# Nanobody mutations against a Thermococcaceae endonuclease

The target was an endonuclease from Thermococcaceae, possibly a single domain of it.

Target sequence: MKVKTLTRELVTLATDLGLEAVPEYRTGDGTRIDVAVLKDGEKLLAIELENSYKWIRQRIVYNIVKASRAGFPELWIVYPFQAPSLGWIEEYAEELDVSISILKPEELKRALACF

Starting nanobody, numbered sequentially: EVQLVESGGGLVQPGGSLRLSCAASGRNKPVFQMAWFRQAPGQEREFVAGINLVTGGILYADSVRGRFTNSRDNSKNTLYLQMNSLRAEDTAVYYCAARGRYPRGIRVGPEDYDYWGQGTLVTVSS

All structures and binding outcomes described here were computational predictions, not measurements.

## 1. Y102R

Y102R, in CDR3, greatly reduced predicted binding. The binder's Tyr102 had packed against target Leu103 and Glu107, hydrogen-bonding to Glu107 and, through its backbone, to target Ser101. Arginine gave no reliable pose, suggesting that a charge complementary to Glu107 could not replace the ring.

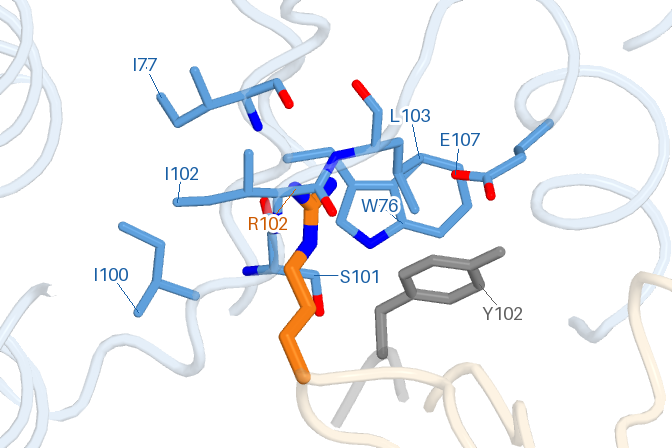
Y102R overlaid on the parent pose near target Ser101, Leu103 and Glu107, with the old side chain gray, the new orange and target residues blue. In every panel, a dashed line is a polar contact in that particular model; the text goes by what most predictions agree on, which may be fewer bonds.

## 2. N28G, V31I and Y113F

Combining N28G and V31I in CDR1 with Y113F in CDR3 weakened the modelled interaction. Asn28 had hydrogen-bonded to target Glu42 and rested against Leu44, contacts requiring a side chain that glycine lacks. Val31 had bonded backbone to backbone with target Cys114, while Tyr113 had no persistent contact. Placement became uncertain, and no single mutation could be blamed.

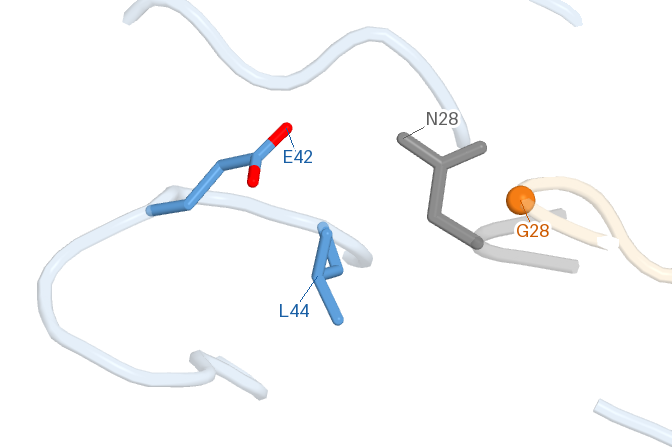
N28G beside target Glu42 and Leu44.

## 3. R101Q

The CDR3 mutant R101Q was predicted to bind far more weakly. Arg101 had only grazed target Ser99 and Ser101, yet with neutral glutamine the complex could not be modelled reliably. Such marginal contacts did not explain the loss.

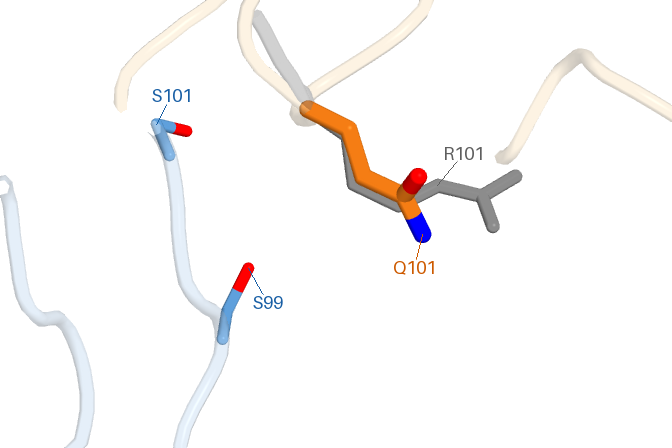
R101Q overlaid on the parent pose near target Ser99 and Ser101.

## 4. V31P

With V31P in CDR1, predicted binding fell sharply and no dependable pose remained. Proline lacks an amide hydrogen and restricts the backbone, so it probably disrupted the main-chain hydrogen bond between Val31 and target Cys114.

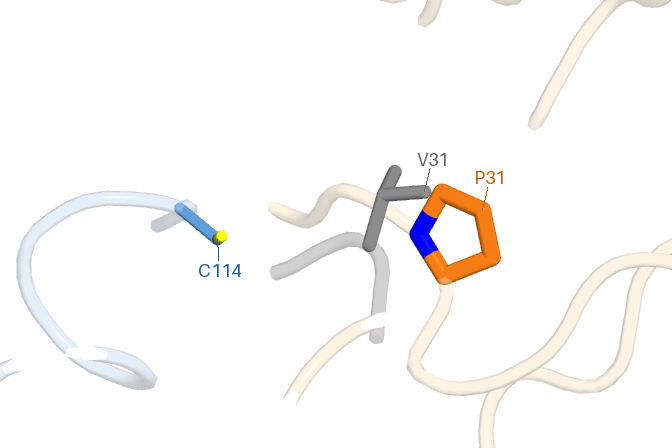
V31P beside target Cys114.

## 5. K29L

K29L, also in CDR1, was expected to give a much weaker binder. Lys29 had only brushed target Pro73, Cys114 and Phe115, which hardly accounted for the mutant's uncertain placement. Its positive charge may have been useful near target Glu74.

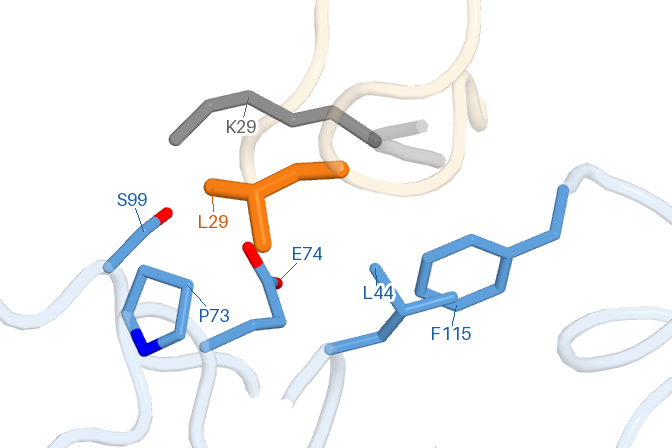
K29L overlaid on the parent pose near target Pro73, Glu74 and Phe115.

## 6. Y102N

Predicted binding was reduced by Y102N in CDR3, and the pose was unresolved. Asparagine can form hydrogen bonds, but was probably too short to reproduce tyrosine's bond to target Glu107 while covering Leu103.

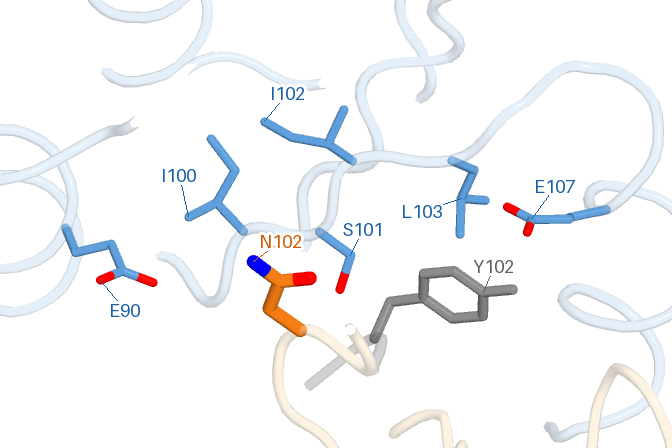
Y102N overlaid on the parent pose near target Ser101, Leu103 and Glu107.

## 7. Y102F

Y102F made the modelled interaction much weaker. Phenylalanine retained the ring that had lain against target Leu103 but gave no trustworthy pose. Since only the hydroxyl was removed, its hydrogen bond to target Glu107 appeared to matter greatly.

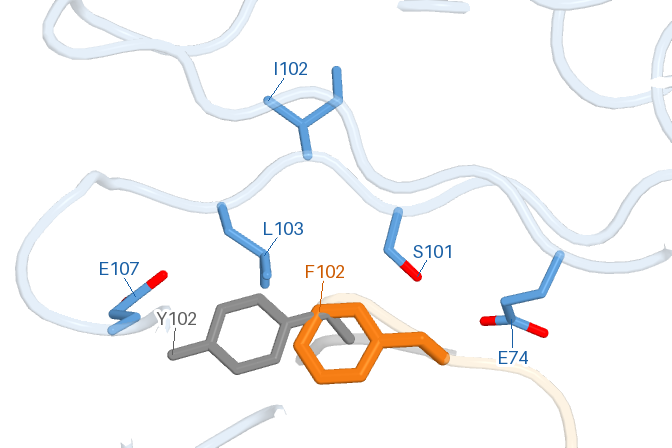
Y102F beside target Ser101, Leu103 and Glu107.

## 8. R27L, R101H and Y102V

A mutant carrying R27L in CDR1 with R101H and Y102V in CDR3 was predicted to bind far more weakly. Leucine could not supply Arg27's hydrogen bond to the backbone of target Cys114, and valine offered neither ring nor hydroxyl for target Leu103 and Glu107. Arg101, already sensitive to replacement, also changed, so the loss of a credible pose had several possible causes.

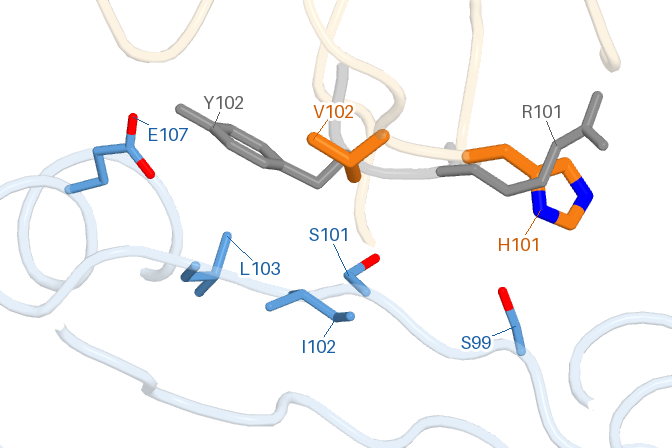
Y102V and R101H overlaid on the parent pose near target Ser99, Ser101, Leu103 and Glu107.

## 9. F32I, L53K and Y102H

Together, F32I (CDR1), L53K (CDR2) and Y102H (CDR3) greatly reduced predicted binding. Phe32 had nestled against target Trp76, Ala111 and Cys114, and the backbone of Leu53 had hydrogen-bonded to target Arg110. The mutant, which could not be placed reliably, shrank two aromatic residues and potentially brought like charges together at Arg110. These effects were not separable.

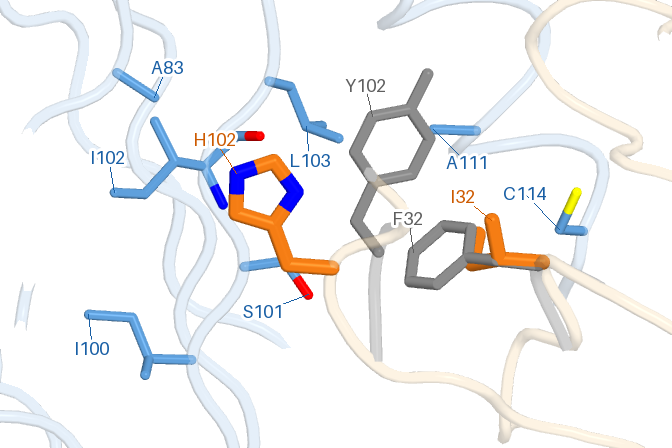
Y102H and F32I overlaid on the parent pose near target Leu103, Ala111 and Cys114.

## 10. R107S

R107S in CDR3 improved predicted binding, and this mutant became the parent sequence. Neither arginine nor serine was in sustained contact with the target. An effect on loop shape or overall charge was possible, but the contacts offered no explanation.

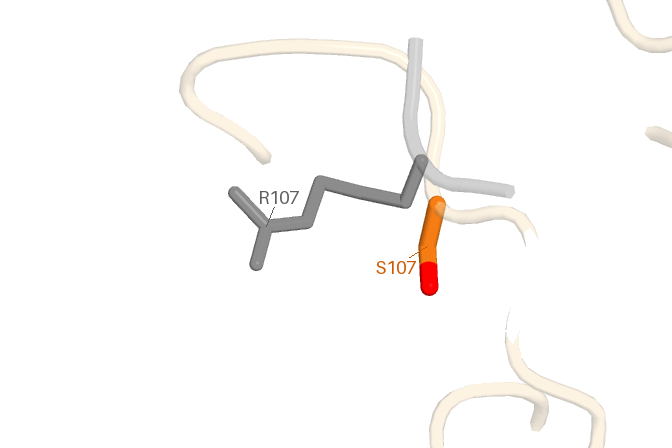
R107S, with no target residue close enough to be drawn.

## 11. L53Y

Adding L53Y in CDR2 was expected to yield a stronger binder, and it joined R107S in the parent sequence. Tyrosine kept leucine's backbone hydrogen bond to target Arg110 and gained no new contact. The larger ring may have steadied the loop against the target helix.

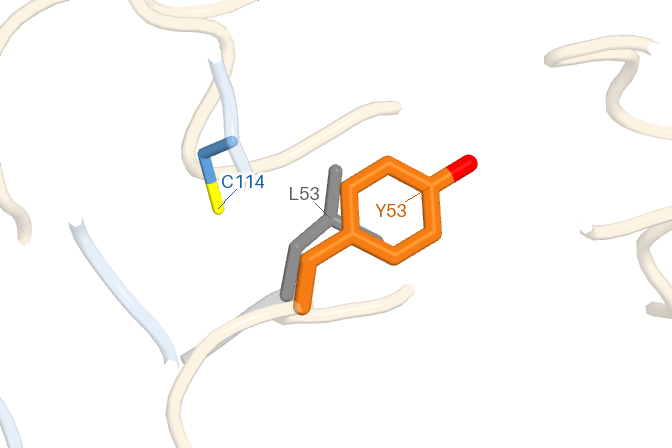
L53Y beside target Cys114.

## 12. N28R, K29R and V54I

N28R and K29R in CDR1, with V54I in CDR2, left predicted binding essentially unchanged. Asn28, by then resting only on target Leu44, became an arginine that also formed a salt bridge with Glu42. Arg29 replaced lysine's glancing contacts with a salt bridge to target Glu74. Ile54 kept valine's packing on target Glu107 and Ala111 and its backbone bond to Arg110, and added packing on Arg110. Exposed salt bridges often barely repay the cost of displacing water, which may explain the lack of gain. The parent sequence was retained.

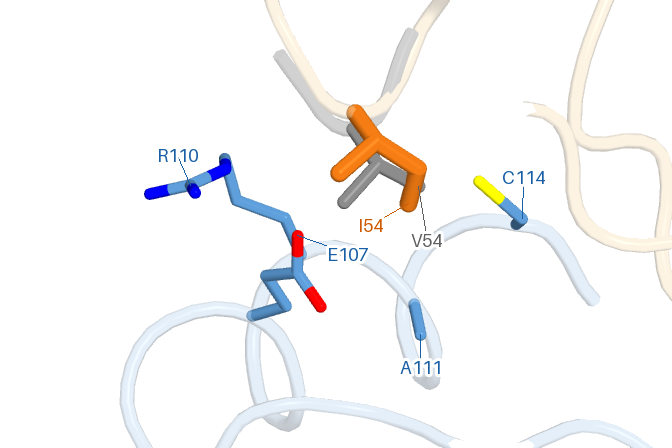
V54I beside target Glu107, Arg110, Ala111 and Cys114.

## 13. K29I, V54G and R101I

The modelled interaction became far weaker with K29I (CDR1), V54G (CDR2) and R101I (CDR3), and no convincing pose emerged. Glycine removed the side chain that had packed against target Glu107 and Ala111. Lys29 and Arg101 had only skimmed the target, but replacing either alone had already been costly, so the loss could not be assigned to Val54.

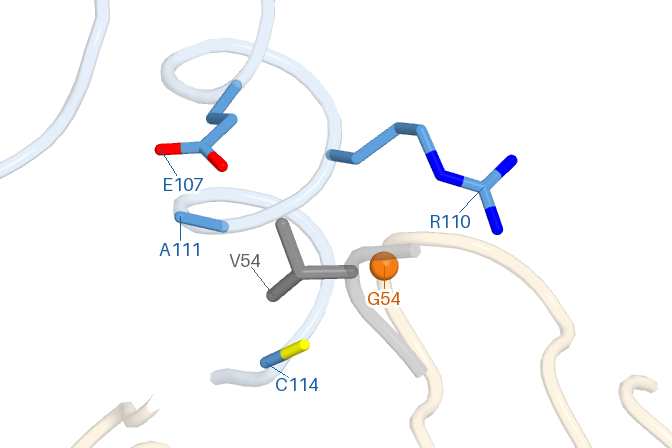
V54G overlaid on the parent pose near target Glu107, Arg110 and Ala111.

## 14. N28G

On its own, N28G in CDR1 reduced predicted binding. Asparagine's packing against target Leu44 gave way to faint contact with Leu44 and Phe115, and neighbouring Arg27 no longer lay against target Phe115. Glycine probably loosened this part of the loop.

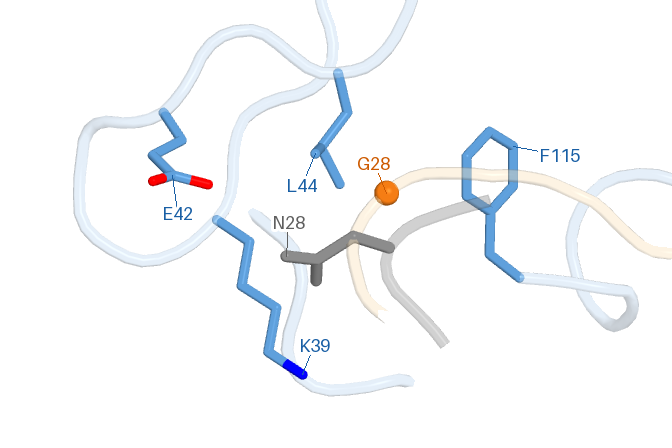
N28G beside target Glu42, Leu44 and Phe115.

## 15. N28G, P103S and V108T

When N28G was accompanied by P103S and V108T in CDR3, the mutant was predicted to bind more tightly, and all three entered the parent sequence. Gly28 again only brushed target Leu44 and Phe115, while Arg27 lost both its packing on target Phe115 and its hydrogen bond to Cys114. Binder positions 103 and 108 made no lasting contact before or after. Because N28G alone had been unfavorable, the gain presumably depended on one or both CDR3 mutations, perhaps through loop conformation.

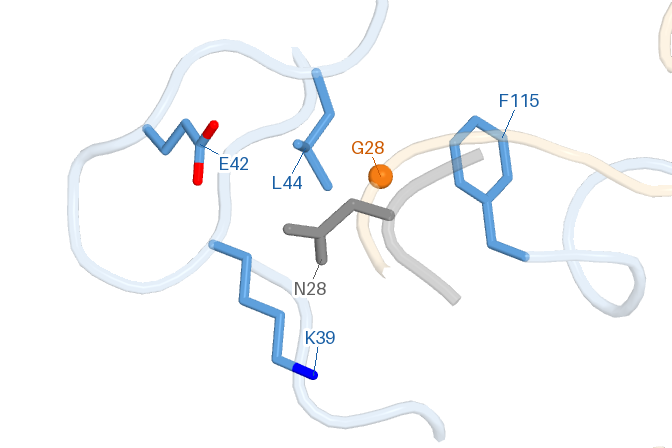
N28G in the triple mutant, beside target Glu42, Leu44 and Phe115.

## 16. G100T

The modelled interaction grew stronger with G100T in CDR3, which was carried forward. Gly100 had grazed target Glu74 and Ser99, whereas threonine made no regular contact. The contacts did not explain the gain, although a branched residue may have stiffened the loop leading to Tyr102.

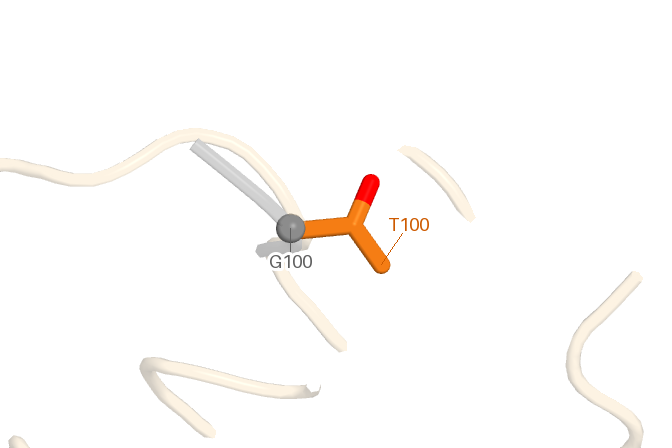
G100T, with no target residue close enough to be drawn.

## 17. T55Y

T55Y in CDR2 was expected to produce a weaker binder and was not retained. Thr55 had scarcely reached target Arg110. Tyrosine packed against and hydrogen-bonded to target Glu107, and Tyr102 gained packing on target Ser101. These additions did not account for the decline, though the new ring may have competed with CDR3 for Glu107.

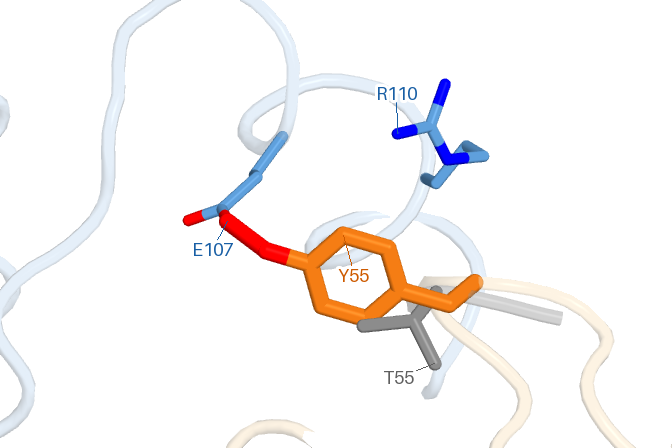
T55Y beside target Glu107 and Arg110.

## The final design and the target's preferences

The best design, mutant 16, combined N28G, L53Y, G100T, P103S, R107S and V108T. It had a confidently modelled interface and was predicted to bind far more tightly than the starting nanobody.

Final sequence: EVQLVESGGGLVQPGGSLRLSCAASGRGKPVFQMAWFRQAPGQEREFVAGINYVTGGILYADSVRGRFTNSRDNSKNTLYLQMNSLRAEDTAVYYCAARTRYSRGISTGPEDYDYWGQGTLVTVSS

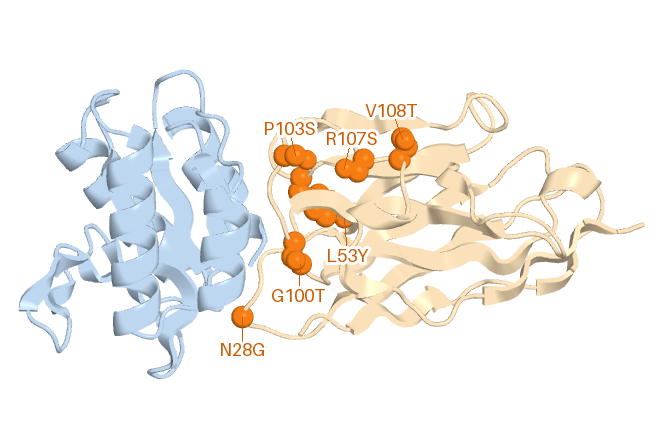
The final complex, with the target pale blue, the binder pale orange and side chains differing from the start as orange spheres.

The predictions favored nonpolar side chains in CDR1, with Pro30 against target Glu74, Trp76, Cys114 and Phe115, and Phe32 against Trp76, Ala111 and Cys114. Between them, binder position 31 needed a backbone able to hydrogen-bond to target Cys114. In CDR2, Tyr53 and Val54 bonded through their backbones to target Arg110, with a branched hydrophobic side chain at 54 covering Glu107 and Ala111. The clearest preference was for tyrosine at binder position 102, whose ring met target Leu103 and whose hydroxyl bonded to Glu107. The binder's Arg104 also formed a salt bridge with that glutamate.

The predictions disfavored replacing Tyr102, placing proline at 31 or tyrosine at 55, and removing the positive charge of Lys29 or Arg101, despite their slight contacts. Extra contacts did not guarantee tighter predicted binding. Most gains came with small polar residues at CDR3 positions that did not steadily touch the target, so the predictions favored preserving the anchoring residues while varying the loop around them.